The target is the electron transporter SCO1/SenC from Alsobacter metallidurans, or possibly one domain of it. Its binding site is a patch of largely nonpolar strands, bordered by loops and by charged residues on a helix.

The target's sequence is MLLLVSSGNPPQLQARAKLDPSFEAIDQNGRRVTERTFQGKPSAWFFGFTHCPDVCPTTLQQLTTSLDQLGEDAKKLTVVFVTVDPERDTPAILKEYMESFHPSIVALSPSAKDLNAIVKGFAAYYAKVPQTEGYTMEHSSLVILRAADGTFAGTIDQHEQAETARAKLQRLGRG

We begin with this 67-residue minibinder: EDLEKEMKKAIKKHPKYKEELEDRLRLIFNSKKWKKQKKKIRQIIKYLENGEVDKAFELANKVIEEQ

The predicted pose of the binder on its target:
């Protein structure tokens, strides 16, 4: 007779959206990375930029607090910050910006072509918005969770309760 | 008209899957691209209202991949 496994998700719920773009980028330390850099390990993805006045540093601080609380479990996942403004956010600018946040967070400065591939692949968005002087960026405010197999594993909203955010990251890492 | 609110209401009928359904709702409505997929979103809501949760997940995943 058929053995029913009651743990985990039902079979159809295990079929999840793929978050699997092909891309190249430079991280804050000047190292080249690709989608292969993140394969086989779960990851959490946030899209922002260094000129963002509030949402980005607030989200990165929340991620930092969560990673600190995870202790050794923080090593079981990779938190990735992707700038949507690579023209201003060079790898060196990102390195300085990231000094205020958890040292394990990887910050990426892709070309415009690769940014578009990453954004589409994660179902995220961005748009340049002209201002009186220069511009700002509209962008996804979600932290998008990607399982080790490259599928969508959840979200962390900017208003997420801290305990829920930590728990989601812990589950993602333990996978 | 307010498909996000309607989807939230339909999700409440399925507390066992609330977190997973809400995660997909968040991603679908995260950008303005959902406006090109209103028919599929209405169908997701209908599946949830009819208790067809597996079909709702399948269609929601397709919407996410197409955006």
């Amino acid at each position: 007779m058929l053995l029913l496994v009651s743990s985990g998700n039902p079979p159809q719920l295990q079929a999840r959206a793929k978050l699997d773009p092909s891309f190249e980028a430079i991280d804050q330390n000047g190292r080249r990375v690709t989608e292969r850099t993140f394969q086989g390990k779960p990851s959490a993805w946030f899209f922002g930029f260094t000129h963002c006045p509030d949402v980005c540093p607030t989200t990165l601080q929340q991620l930092t607090t969560s990673l600190d609380q995870l202790g050794e479990d923080a090593k079981k996942l990779t938190v990735v910050f992707v700038t949507v403004d690579p023209e201003r956010d060079t790898p060196a600018i990102l390195k300085e910006y990231m000094e205020s946040f958890h040292p394990s967070i990887v910050a990426l400065s892709p070309s415009a072509k690769d940014l578009n591939a990453i954004v589409k692949g994660f179902a995220a968005y961005y748009a340049k918005v002209p201002q009186t002087e220069g511009y700002t960026m509209e962008h996804s405010s979600l932290v998008i969770l990607r399982a080790a197999d490259g599928t969508f594993a959840g979200t962390i909203d900017q208003h997420e309760q801290a305990e829920t955010a930590r728990a989601k990251l812990q589950r993602l890492g333990r996978g | 008209e307010d498909l996000e609110k309607e989807m939230k209401k339909a999700i409440k009928k399925h507390p066992k899957y609330k977190e997973e359904l809400e995660d997909r709702l968040r991603l679908i409505f995260n950008s303005k691209k959902w406006k090109k997929q209103k028919k599929k979103i209405r169908q997701i809501i209908k599946y949830l209202e009819n208790g067809e949760v597996d079909k709702a997940f399948e269609l929601a995943n397709k919407v996410i991949e197409e955006q």

All structures here are computed, and every outcome comes from comparing predicted interfaces, not from measurement. At the start, the binder's helix 2 lies across target residues L142, I144, F152 and T155, while helix 4 touches the target's L13. Each round mutates the parent, the best design so far, and mutations always name binder residues.

Binder N30, on helix 2, hydrogen-bonds to target S140 and rests against L142. What change in affinity should we expect from N30→E? An increase is predicted, and this variant becomes the parent. The glutamate keeps those contacts, reaches target Y125 and hydrogen-bonds to the backbone of S141 and L142. Its extra length probably brings a good hydrogen-bond acceptor within reach of that loop.

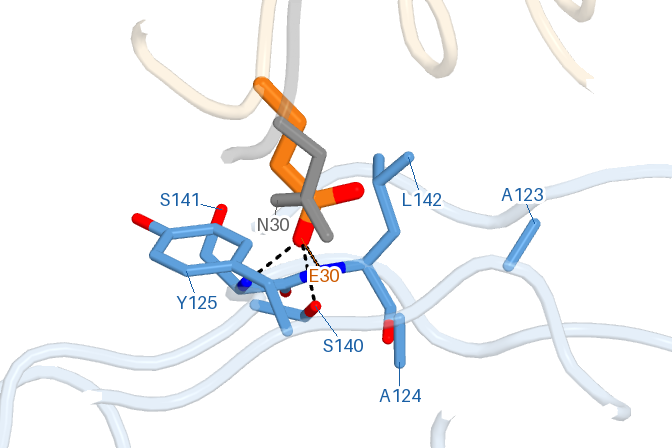
N30→E, with the old side chain in gray, the new one in orange, and target residues including Y125, S140, S141 and L142 in blue. Only one of the repeated predictions is pictured each time, with dashes for its possible hydrogen bonds; some don't hold up in repeat predictions, and the text doesn't count them.

Earlier on helix 2, E19 lies against target K168 and forms a salt bridge with R171. Does E19→W bring stronger binding? No, predicted binding is about the same, and the parent stays. Tryptophan lies along target T164, K168 and R171, so its broad surface may make up for the lost charge pair.

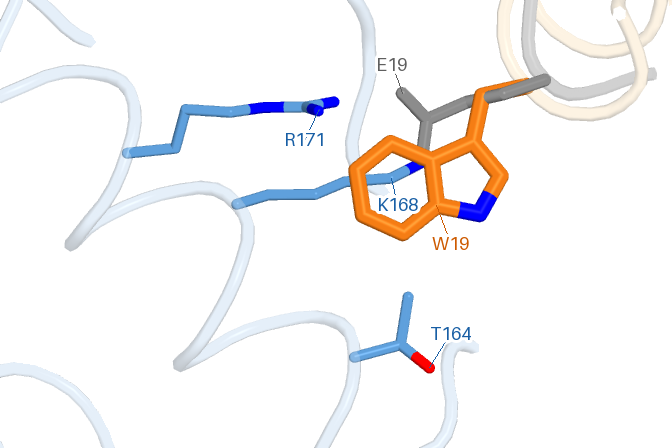
E19→W beside target T164, K168 and R171.

One turn along, D23 sits against target F152 and G154 and hydrogen-bonds to both the side chain and the backbone of T155. How should we rate D23→E? Most likely very harmful, by the prediction. The variant cannot be placed on the target with confidence. Since the charge is unchanged, the likely trouble is length: the extra methylene would carry the carboxylate past its partners.

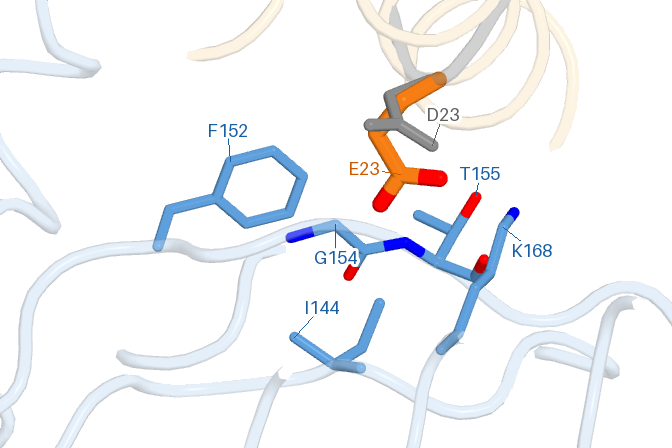
D23→E laid onto the parent's pose, near target F152, G154, T155 and K168.

Also on helix 2, R24 touches target F152 and hydrogen-bonds to the backbone of P11. Binder R26 lies against target L142 and D157, hydrogen-bonds to T155 and forms a salt bridge with E160. Do R24→K and R26→P together help or hurt? They hurt predicted binding badly. The binder adopts a different pose, with K24 paired to target D157 and P26 making no lasting contact. Proline, which disrupts helices, is the natural suspect, though this round cannot separate the mutations.

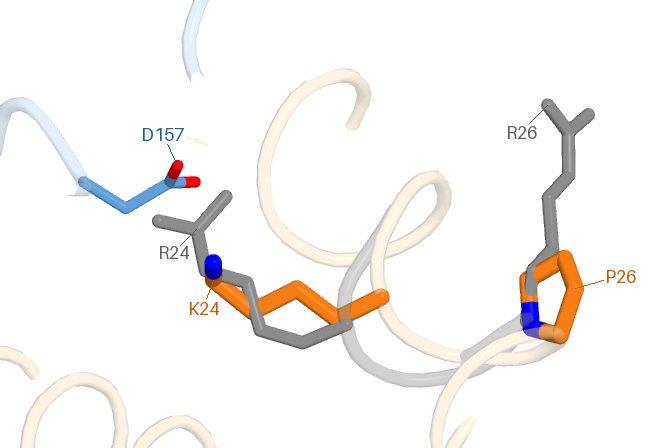
R24→K and R26→P near target D157, with the parent laid onto the new pose.

Binder L27 nestles against target L142, F152 and T155, while S31, in the loop after helix 2, touches target Y125. Will the target be held less tightly after L27→N and S31→V? Yes, far less tightly, according to the prediction, and no reliable pose emerges. A polar amide probably suits the greasy patch poorly, although the valine may share the blame.

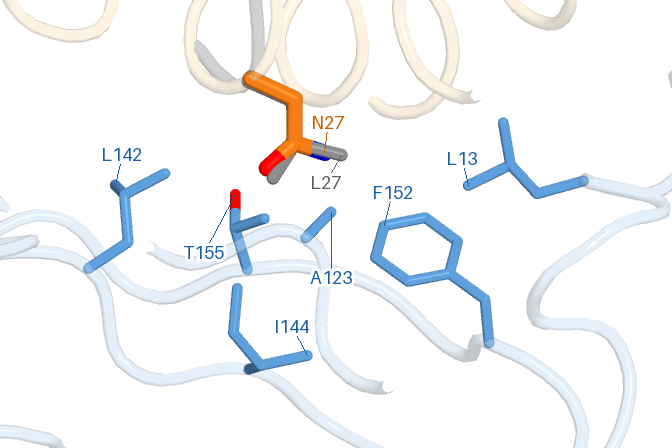
L27→N laid onto the parent's pose, among target L142, I144, F152 and T155.

Binder E20, on helix 2, touches target P10, and R26 engages target T155 and E160. On helix 4, N61 touches target L13 and hydrogen-bonds to the backbone of P11 and Q12. Do E20→V, R26→Q and N61→V weaken or strengthen binding? They weaken modelled binding greatly, leaving no trustworthy pose. Glutamine lacks arginine's charge and a valine side chain cannot hydrogen-bond, so several losses may add up.

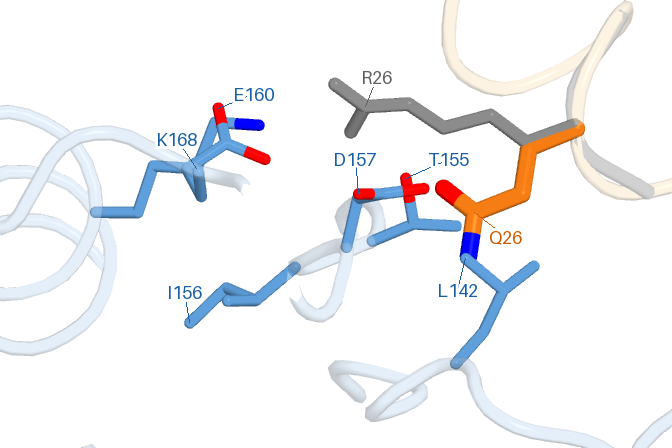
R26→Q laid onto the parent's pose, near target T155, D157 and E160.

Return to binder L27, seated on target L142, F152 and T155. What happens to expected affinity with L27→I? It falls steeply. Isoleucine keeps F152 and T155 but loses L142; elsewhere, binder E19 stops resting on target K168, and E65 parts from target L13 and A15. These side chains are equal in size and both nonpolar, which points to shape: branching next to the backbone may seat the helix less well.

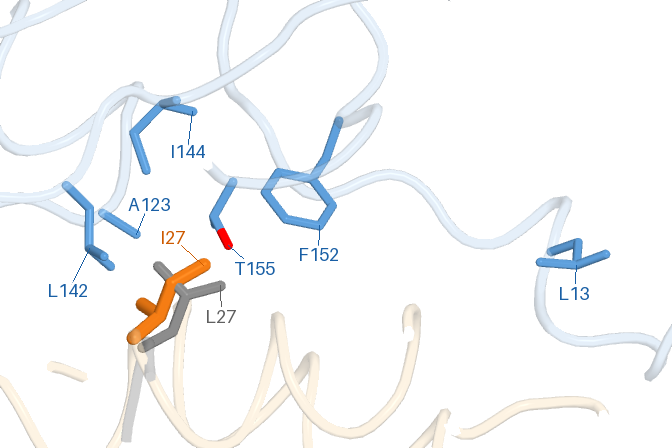
L27→I among target L142, I144, F152 and T155.

Binder S31 touches target Y125, and I64, on helix 4, touches target L13. Do S31→M and I64→L give stronger binding than the parent's? No, predicted binding weakens. The pose shifts, with methionine only grazing target A123 and leucine meeting A17. Binder D23 and L27 gain contacts, but R24 and R26 lose their hydrogen bonds to target P11 and T155, respectively. The trade seems unfavorable, though neither mutation can be singled out.

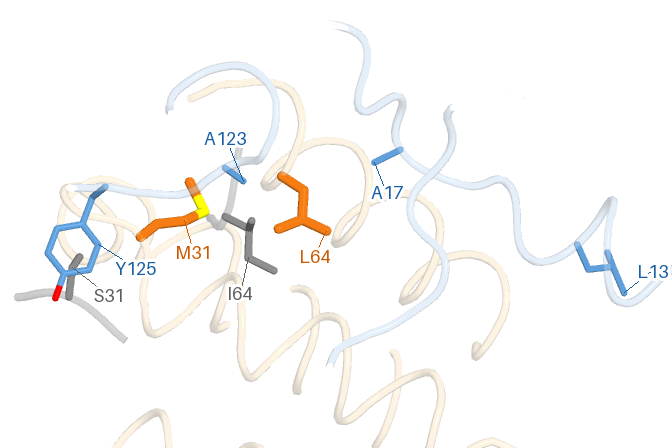
S31→M and I64→L with target L13, A17, A123 and Y125.

Binder R26 still spans target L142, T155, D157 and E160. How does R26→P rate on its own? The prediction marks it as severely harmful, with no dependable pose. Proline is therefore damaging even without the change at position 24, probably because it both removes the arginine's contacts and distorts the helix.

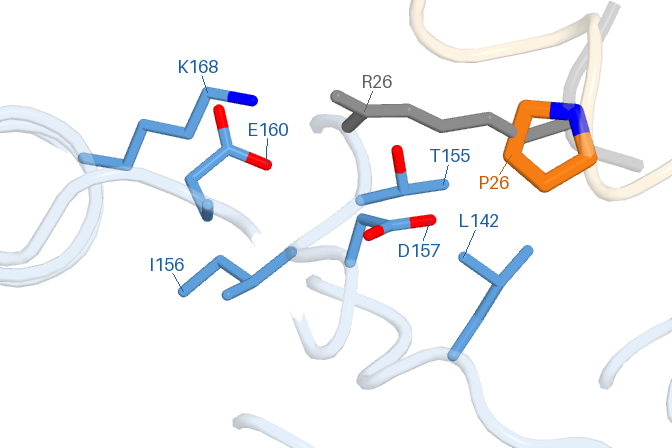
R26→P laid onto the parent's pose, near target L142, T155, D157 and E160.

Binder M7, on helix 1, has no regular contact with the target, whereas R24 meets target P11 and F152, and S31 meets Y125. Would you say M7→F, R24→Y and S31→K hurt or help? They help predicted binding, and all three pass into the new parent. Tyrosine rests on target F152, lysine keeps Y125 and hydrogen-bonds to the backbone of A124, and F7 stays off the interface. In the shifted pose, binder D23 gains a salt bridge with target K168, and L27 reaches target A123 and I144. Those gains also accompanied S31→M and I64→L, so they cannot be the whole explanation. The aromatic pairing may contribute, but nothing isolates it.

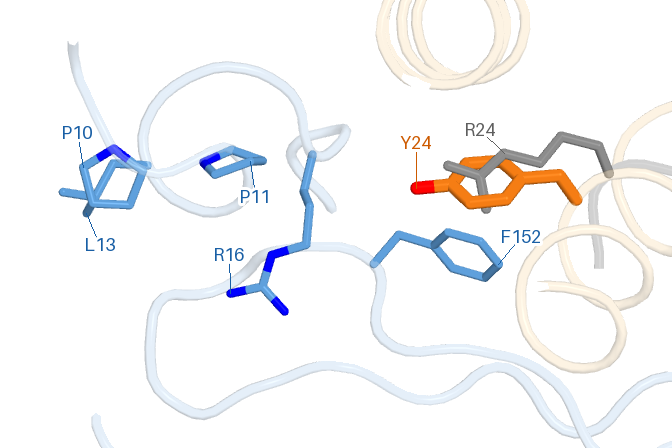
R24→Y with target P11, L13, R16 and F152.

On helix 2, L25 makes no sustained target contact, while the new K31 engages target A124 and Y125. Will the target be bound less tightly after L25→F and K31→S? No, it is predicted to be bound more tightly, and this becomes the parent. The restored serine touches Y125, and binder K33, on helix 3, takes over the hydrogen bond to A124. Binder L27 lets go of target L142, so that contact appears dispensable. F25 has no lasting target partner; it might firm up the binder's fold, but the contacts do not explain the gain.

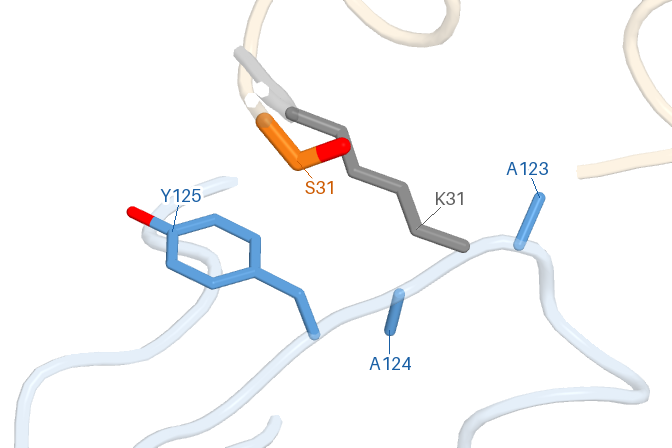
K31→S beside target A123, A124 and Y125.

Binder E19 still meets target K168 and R171, and E58, on helix 4, just brushes target Q14. Do E19→S and E58→H weaken or strengthen binding? They weaken it sharply in the prediction. Neither new residue holds on to the target, the pose shifts, and binder R26 loses its bonds to target T155 and D157. Since tryptophan is tolerated at position 19, serine's short reach may matter more than the lost charge, though the histidine could also be responsible.

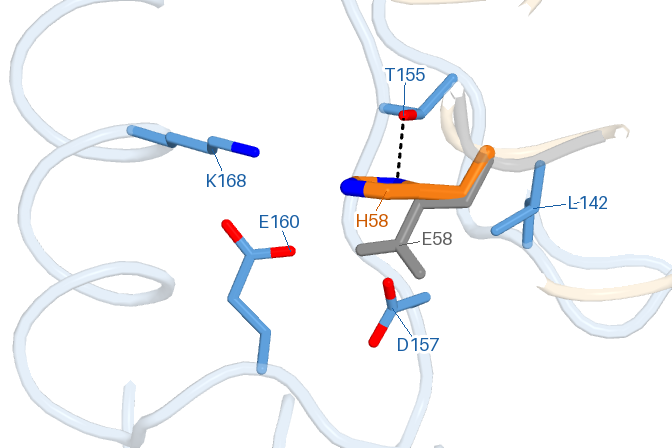
E58→H, with the parent laid onto the new pose and target T155, D157, E160 and K168 drawn.

In this parent, R26 touches target L142, hydrogen-bonds to T155 and forms salt bridges with D157 and E160. What affinity change is expected for R26→L? A large decrease. Leucine keeps only L142, the pose shifts, and binder D23 loses its salt bridge with target K168. Because leucine is comfortable in helices, this suggests that the position needs arginine's charge and hydrogen bonding as well as an intact helix.

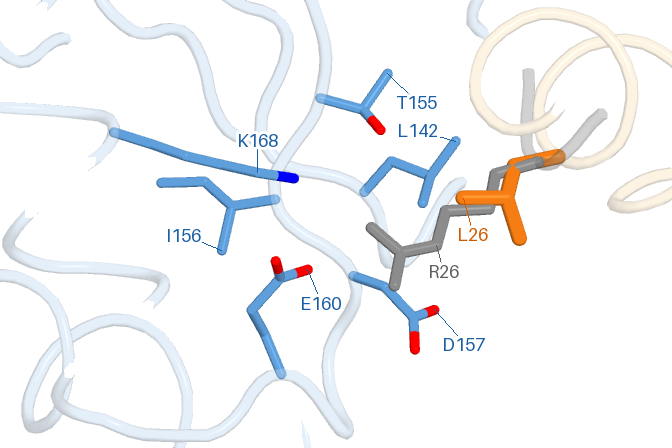
R26→L near target L142, T155, D157 and E160.

Binder L27 now sits against target A123, I144 and F152, while E65, on helix 4, touches target A17 and hydrogen-bonds to the backbone of K18. Do L27→F and E65→Q produce tighter binding? No, computed binding is weaker. Both new residues keep the old partners, and phenylalanine adds target T155, but binder D23 no longer fits closely against F152 and T155. The larger ring may crowd the aspartate, although the glutamine's share is unknown.

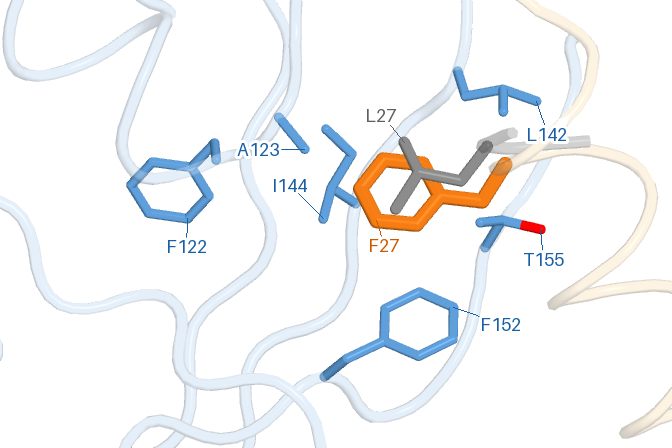
L27→F among target A123, I144, F152 and T155.

Binder E19 pairs with target R171, E30 hydrogen-bonds to target S141 and L142, and E65 meets target A17 and K18. How would you rate E19→K, E30→R and E65→A together? Very harmful, most likely, for predicted binding. The binder lands in a different pose, where K19 skims target S141, R30 hydrogen-bonds to the backbone of K120 and G121, and A65 touches F152. In the old pose, lysine would face positive charges and arginine could not accept the loop's hydrogen bonds, so either might drive the move.

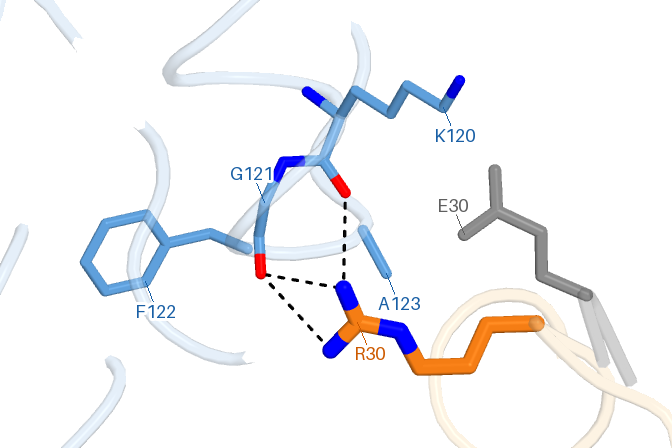
E30→R near target K120, G121, F122 and A123, with the parent laid onto the new pose.

The best design overall carries M7→F, R24→Y, L25→F and N30→E, with serine back at position 31. Its interface is modelled with confidence, and it is predicted to bind far better than the starting design.

Its sequence is EDLEKEFKKAIKKHPKYKEELEDYFRLIFESKKWKKQKKKIRQIIKYLENGEVDKAFELANKVIEEQ

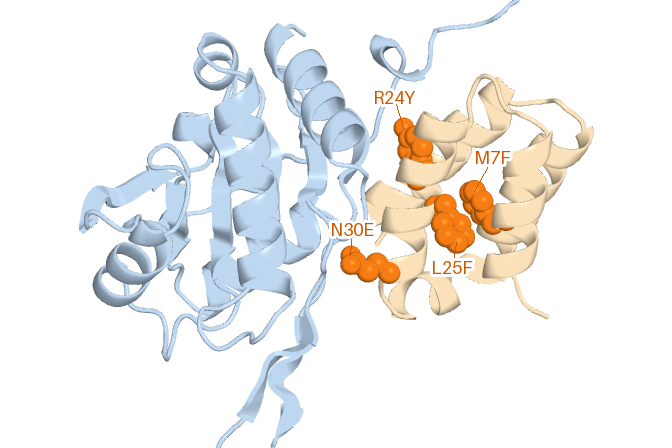
The whole final complex, with the target in pale blue, the binder in pale orange and side chains that differ from the start as orange spheres.

What, then, does this target want? The predictions favor an interface carried by helix 2. That means a short aspartate at 23 for target T155, an arginine at 26 for T155, D157 and E160, a leucine at 27 for the nonpolar patch around I144 and F152, and a glutamate at 30 for the backbone of S141 and L142. Position 19 accepts glutamate or tryptophan, both able to reach target K168 and R171. Aromatics at 7, 24 and 25 appear in favored combinations, though none is tested alone, and helix 4 lends support along the target's N-terminal stretch.

The predictions argue against proline or loss of charge at 26, extra length at 23 and branching near the backbone at 27. Less certainly, because other mutations come with them, they disfavor a polar or bulky residue at 27, a small one at 19, and positive charge at 19 or 30.